The target is a TerB family tellurite resistance protein from Flavobacteriia. The site considered here is mostly helical, with adjoining loops, and mixes hydrophobic side chains with polar and charged ones. The binder is a 112-residue nanobody.

Target sequence: MKDYKTNWTKDEFKAYLLIYCANADFDESKEEKTFIKSHTTIENFDDIQREFDEDSDFTSIQKIQWSLNNHGYTESETEVLLQDIKDLFVSDHHYTLLERNIYTVLKRLFKS

Starting nanobody: EVQLVESGGGLVQAGGSLRLSCVASGIKFLSSFAAWYRQPPGNERDWVATIFGDYIDYADSVKGRFTVSRDNAKNTLYLQMNSLEPEDTATYYCWDFGRRIWGQGTLVTVSS

Folding the sequences together gives this model.
């Protein structure tokens, strides 16, 4: 069991996860940041961004896994979350084979 | 500059074993989110296995025969392939989510 329990709401977790996906190359674009803010309803975006910036890659993965296992996501809620990830990837007018593979891997992770 | 380098491929008889390695070079380490894919000759790239933190999953076709492991001290991802079948013949690719890059691939040929 992981040591990385979070106290996020579902919207805070969604923001964190989208930030994680957007920062795979260590640079979050302005377009990606705008997308994330428009698809979450949180007052503390800057706090979530700061938490992500301070977390190691390993810590981020542990928090994401804990949240998925402990927030009671239904299949329907998981599908919505996955669609937002897909929409993030196409927001810069590019949906590559690699991004489709990332989506598939995340979809399998969410159903584990 | 970061590169992924796969190695360990070769010609092996059916029933044999191979261990593939993927090493990240440069100033960044492999992320905790990585995967193995393979491309059989003349076919599309297929997912083989994923590691995401402590989570590991396999394609049904390789489950029980292939094992993914990671050596953080060596910054290396491994794919141990046992009980190889001719259908496993493919170029095997390592993928790293944090860098959104593929390696050059290593060819595995399984003869009957």

Residues are numbered sequentially along each chain, not by an antibody convention. All structures and binding effects described here are computed, and none is measured. Each round edits the best design so far, called the reference, and is compared with it.

## Round 1: F33->S and R100->Q

Together, F33->S in CDR1 and R100->Q in CDR3 are predicted to be harmful. In the reference, F33 rests on target V105, while R100 lies against target A24 and hydrogen-bonds to the backbone of C21. Shorter side chains may lose these contacts, but the variant cannot be placed reliably and is dropped.

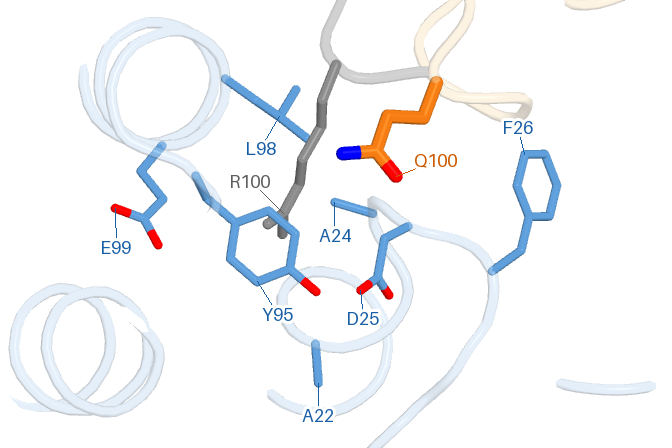
R100->Q near target A24, D25 and F26, with the old side chain gray, the new one orange and target residues blue. In every panel, a dashed line is a polar contact in that particular model; the description keeps to bonds found in a majority of the models.

## Round 2: F52->I, F97->L and G98->S

Predicted affinity is lower with F52->I in CDR2 plus F97->L and G98->S in CDR3, so the reference stands. Binder F52 covers target I61, Q65 and L109, F97 meets target Y20 and I102, and G98 grazes target F26. Aliphatic side chains may fill these surfaces less well than rings, although no dependable model of the variant confirms this.

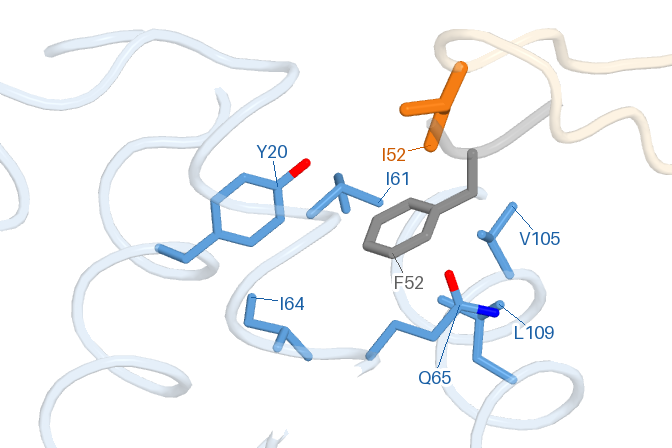
F52->I among target I61, Q65 and L109.

## Round 3: T50->E

The CDR2 edit T50->E is predicted to be harmful and is not kept. Threonine sits against target V105. The variant's placement is uncertain, but a longer, charged side chain plausibly suits this hydrophobic neighbour poorly.

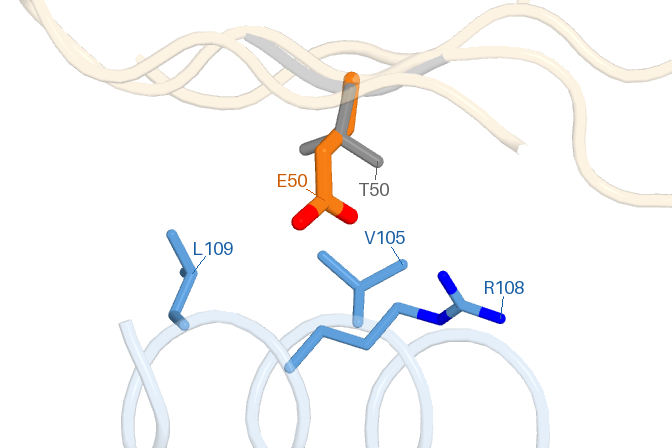
T50->E overlaid on the reference pose, near target V105, R108 and L109.

## Round 4: F97->R and R99->L

With F97->R and R99->L in CDR3, predicted affinity is higher, and the variant becomes the reference. Where phenylalanine offers only nonpolar contact with target Y20 and I102, R97 forms a salt bridge with target D57 and hydrogen-bonds to Y20 and to the backbones of Y20 and N23. Position 99 has no persistent contact before or after, so R97 is the likelier contributor, though this round does not isolate it.

Elsewhere, binder S31 gains a hydrogen bond to target D57, and the Y58 backbone gains one to target R108. Binder F33 leaves target V105, and R100 leaves target A24.

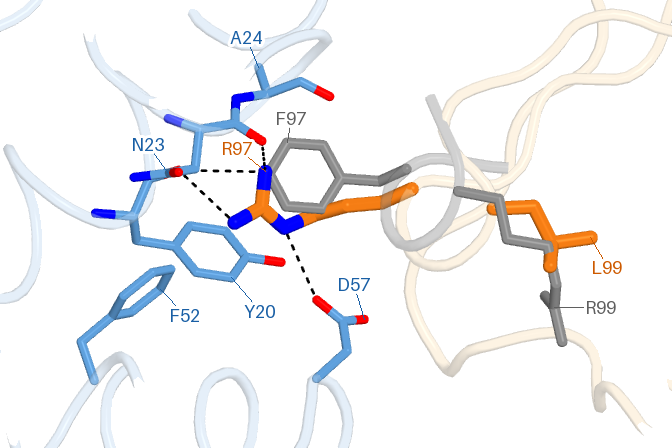
F97->R and R99->L, with the old binder overlaid on the new pose, near target Y20, N23 and D57.

## Round 5: S31->N, F33->V and R100->I

Combining S31->N and F33->V in CDR1 with R100->I in CDR3 is predicted to be very harmful. In the reference, which is retained, S31 hydrogen-bonds to target D57, F33 contacts target Y20 and I102, and R100 pairs with target D27. Isoleucine cannot form that salt bridge and valine has less reach than phenylalanine, but the variant has no reliable structure and the loss cannot be apportioned.

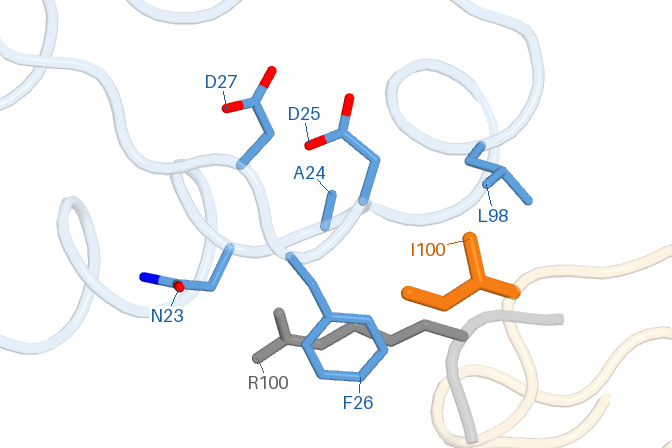
R100->I beside target D25, F26 and D27.

## Round 6: Y55->P and R100->Y

Y55->P in CDR2 and R100->Y in CDR3 lower predicted affinity and are discarded. The Y55 ring spans target V105, R108 and L109, which proline is unlikely to cover, and tyrosine at 100 lacks the charge that complements target D27. Either could matter, as the new complex is not modelled with confidence.

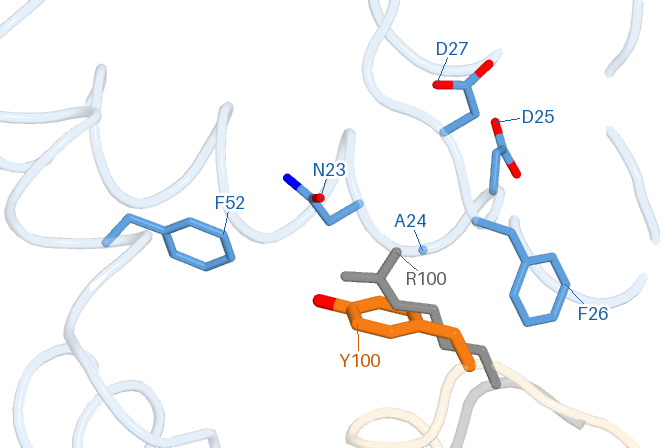
R100->Y beside target A24, F26 and D27.

## Round 7: R97->L

On its own, R97->L in CDR3 is predicted to be harmful, so arginine stays. Leucine can supply neither the salt bridge to target D57 nor the hydrogen bonds to target Y20 and N23. Although the variant's pose is unresolved, the result suggests that this spot needs more than hydrophobic bulk.

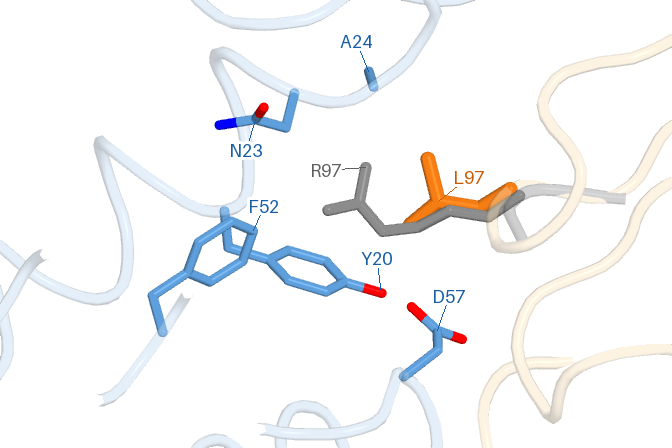
R97->L overlaid on the reference pose, among target Y20, N23 and D57.

## Round 8: D57->T

Predicted affinity rises with D57->T in the binder's CDR2, and the edit is carried forward. The aspartate forms a salt bridge with target R108. Threonine hydrogen-bonds to that arginine and also touches target V105, while framework W47 gains contact with R108. A small, partly nonpolar residue appears to fit this mixed surface better than a complementary charge does.

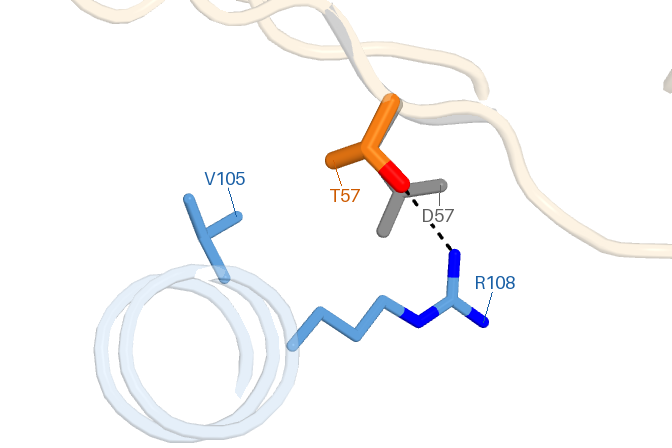
Binder D57->T against target V105 and R108.

## Round 9: F33->L and Y58->P

The pair F33->L in CDR1 and Y58->P in CDR2 is predicted to be harmful and is set aside. L33 keeps contact with target Y20 but loses I102, and P58 preserves the backbone hydrogen bond to target R108. Binder T57, however, loses its bond to R108, and R97 its bond to the target Y20 backbone. Proline may disturb its neighbour, but the two edits are not separated here.

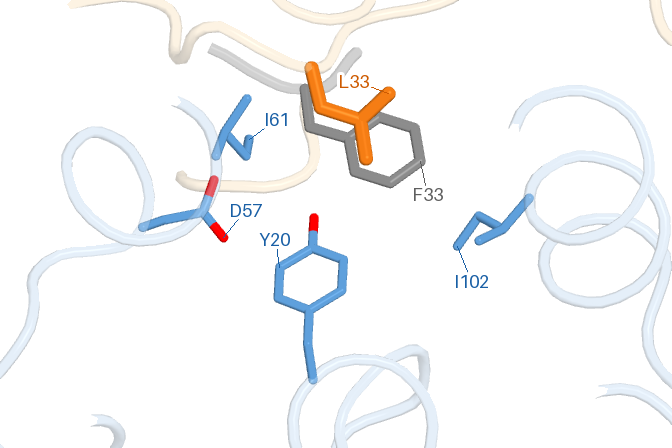
F33->L near target Y20, D57 and I102.

## Round 10: L30->E, S32->G and D54->F

L30->E and S32->G in CDR1, with D54->F in CDR2, are predicted to be helpful and enter the reference. Position 30, previously without lasting contact, now brushes target S56, D57 and F58. The backbones of G32 and F33 gain hydrogen bonds to target D57, perhaps because glycine lets the loop approach more closely. F54 lies against target Q62, whereas aspartate only skims Q65, and binder F52 gains target V105 and L106. No single edit can take the credit.

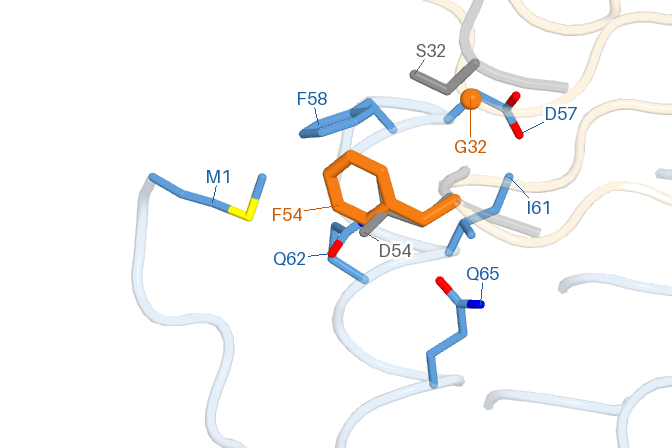
S32->G and D54->F near target D57, F58, Q62 and Q65.

## Round 11: R100->W

Predicted affinity is lower after R100->W in CDR3, and the reference is unchanged. Arginine leans on target F26, while tryptophan spreads across target A24, D25 and F26. The broader contact does not explain the loss. Possibly a positive charge is worth more beside this acidic loop.

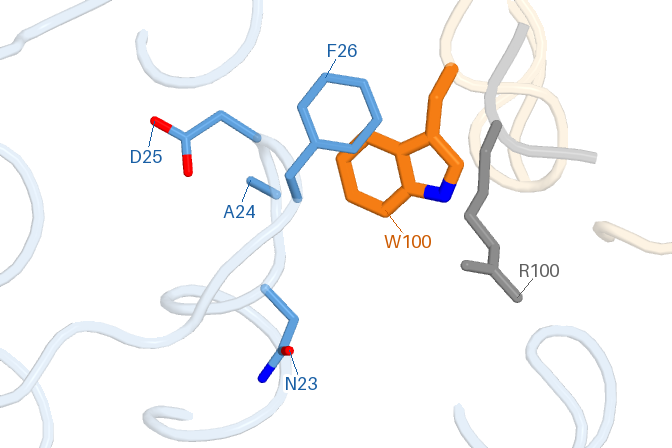
R100->W against target A24, D25 and F26.

## Round 12: G32->S, G53->E and R100->A

G32->S, G53->E and R100->A, one in each CDR, give much lower predicted affinity and are rejected. In the reference, the G32 backbone bonds to target D57, G53 lightly touches target I61, Q62 and Q65, and R100 meets target F26. Adding side chains to the glycines may crowd the interface, and alanine probably falls short of F26, but no trustworthy pose distinguishes these explanations.

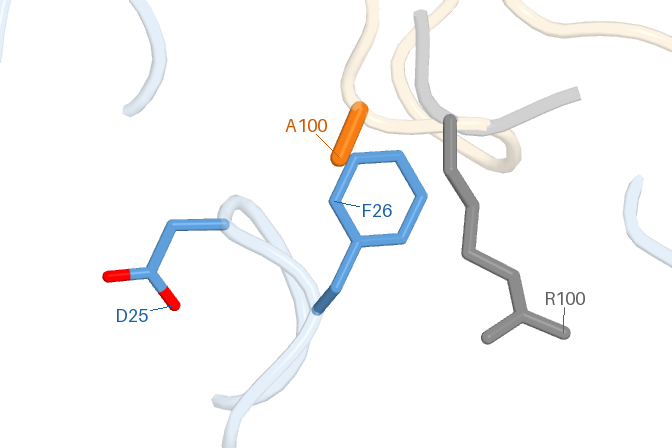
R100->A overlaid on the reference pose, beside target D25 and F26.

## Round 13: F33->L and Y55->F

F33->L in CDR1 with Y55->F in CDR2 is predicted to be helpful, and both edits are kept. Position 33 retains its backbone bond to target D57 and its contact with I102, and position 55 still spans target V105, R108 and L109. Binder F54 gains target F58, while S31 and G32 lose hydrogen bonds to target D57, and R97 loses its bond to the target Y20 backbone. These contacts do not clearly explain the gain. F33->L also appears in round 9, so its effect may depend on context or be outweighed by the accompanying edit.

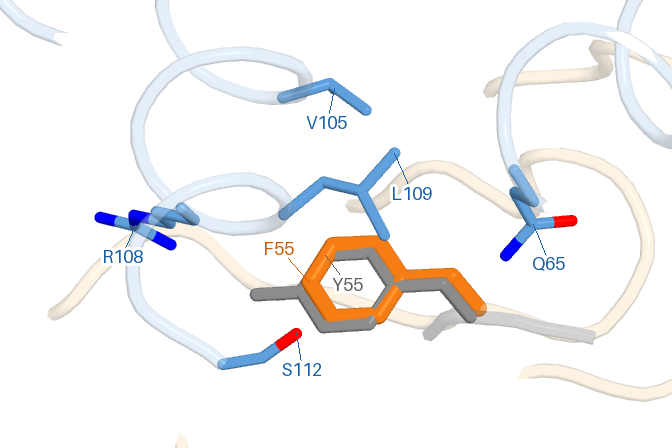
Y55->F against target V105, R108 and L109.

## Round 14: F55->Y and T57->G

The CDR2 edits F55->Y and T57->G reduce predicted affinity and are not adopted. Tyrosine keeps the same partners as phenylalanine. Glycine, in contrast, gives up threonine's contact with target V105 and its hydrogen bond to R108, and binder F54 loses target F58. The missing threonine is the more visible cause, but the restored hydroxyl at 55 may contribute.

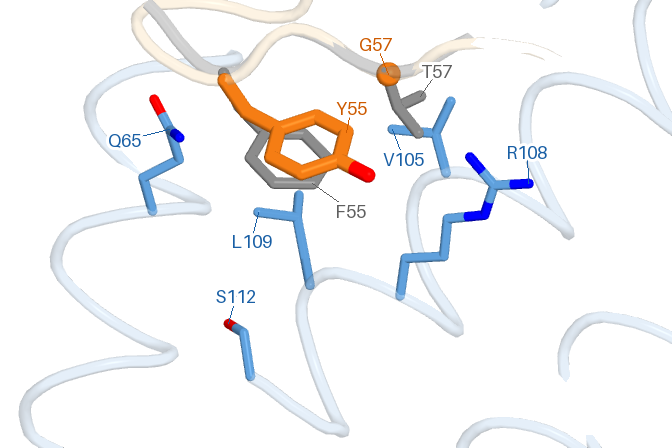
F55->Y and T57->G near target V105, R108 and L109.

## Round 15: F54->N and R97->V

Predicted affinity is far lower with F54->N in CDR2 and R97->V in CDR3, leaving the reference in place. The edits remove both the ring that rests on target F58 and Q62 and the arginine that bonds to target D57 and N23. The variant cannot be positioned with confidence. The result agrees with round 7, though the share due to F54->N is unknown.

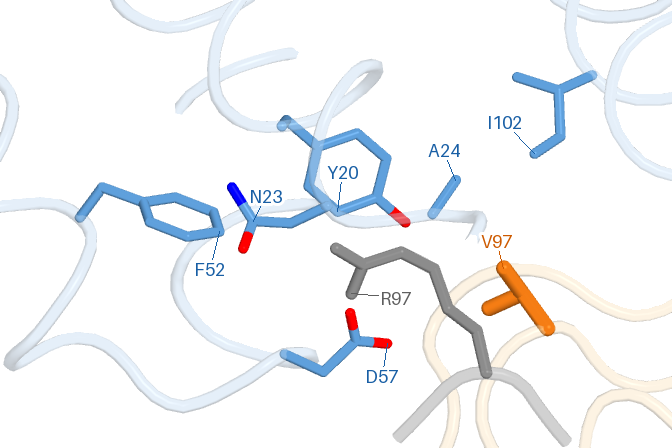
R97->V among target Y20, N23 and D57.

## Round 16: S31->L and L33->E

S31->L and L33->E in CDR1 are predicted to be harmless but bring no clear gain, so the reference stays. Either residue at 31 only grazes target F58. E33 loses target I102 yet keeps the backbone bond to target D57, and binder F52 picks up I102, which may compensate. R97 trades its bond to the target N23 backbone for one to that of Y20, and R100 loses its salt bridge with target D27.

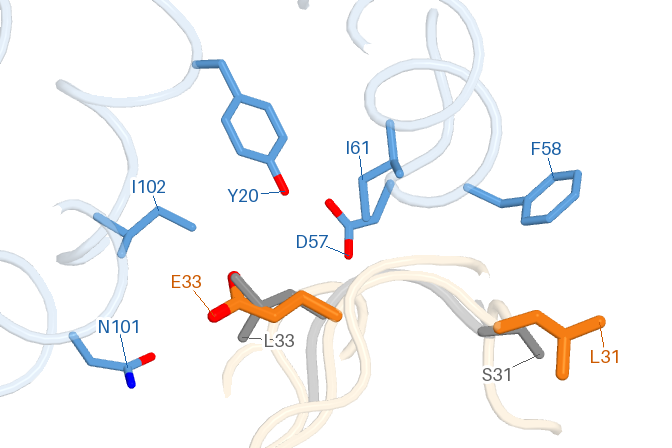
L33->E and S31->L near target D57, F58 and I102.

## The resulting design

The best design is that of round 13, with predicted affinity far higher than at the start and a confidently modelled interface. It carries L30->E, S32->G, F33->L, D54->F, Y55->F, D57->T, F97->R and R99->L.

Final nanobody: EVQLVESGGGLVQAGGSLRLSCVASGIKFESGLAAWYRQPPGNERDWVATIFGFFITYADSVKGRFTVSRDNAKNTLYLQMNSLEPEDTATYYCWDRGLRIWGQGTLVTVSS

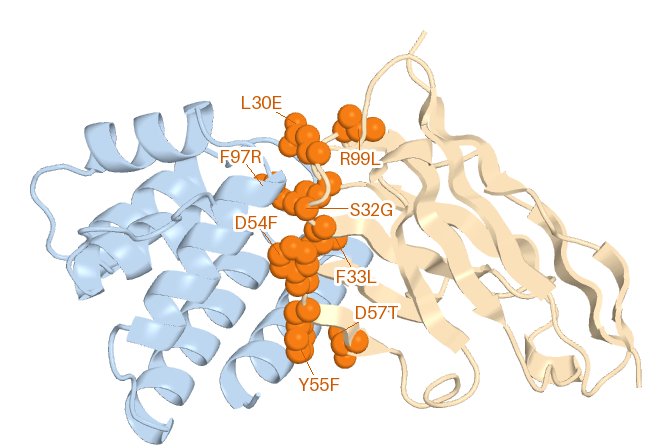
The final complex, with the target pale blue, the binder pale orange and side chains that differ from the start as orange spheres.

## What the target favors

The predictions favor aromatic CDR2 side chains over the target's helices: binder F52 on target Y20, I61, V105, L106 and L109, F54 on target F58 and Q62, and F55 on target V105, R108 and L109. Beside target V105, they prefer threonine to an acidic residue at binder positions 50 and 57, where it combines nonpolar contact with hydrogen bonds to target N101 and R108, respectively. Binder Y37, R45, W47, W95 and W102 cover the surface around target L97, L98 and N101, and D60 pairs with target R108, although no edit tests these positions.

In CDR3, the predictions favor arginine at 97, reaching target D57 and the N23 backbone, and at 100, beside target F26 and D27. CDR1 meets target D57 through E30 and the backbone at 33, a position that appears fairly tolerant in side chain once G32 is present.

Single edits predict a cost for leucine at 97, tryptophan at 100 and glutamate at 50. Combined edits argue more tentatively against proline in CDR2, removing its aromatic rings or the T57 side chain, and enlarging the glycines at 32 and 53.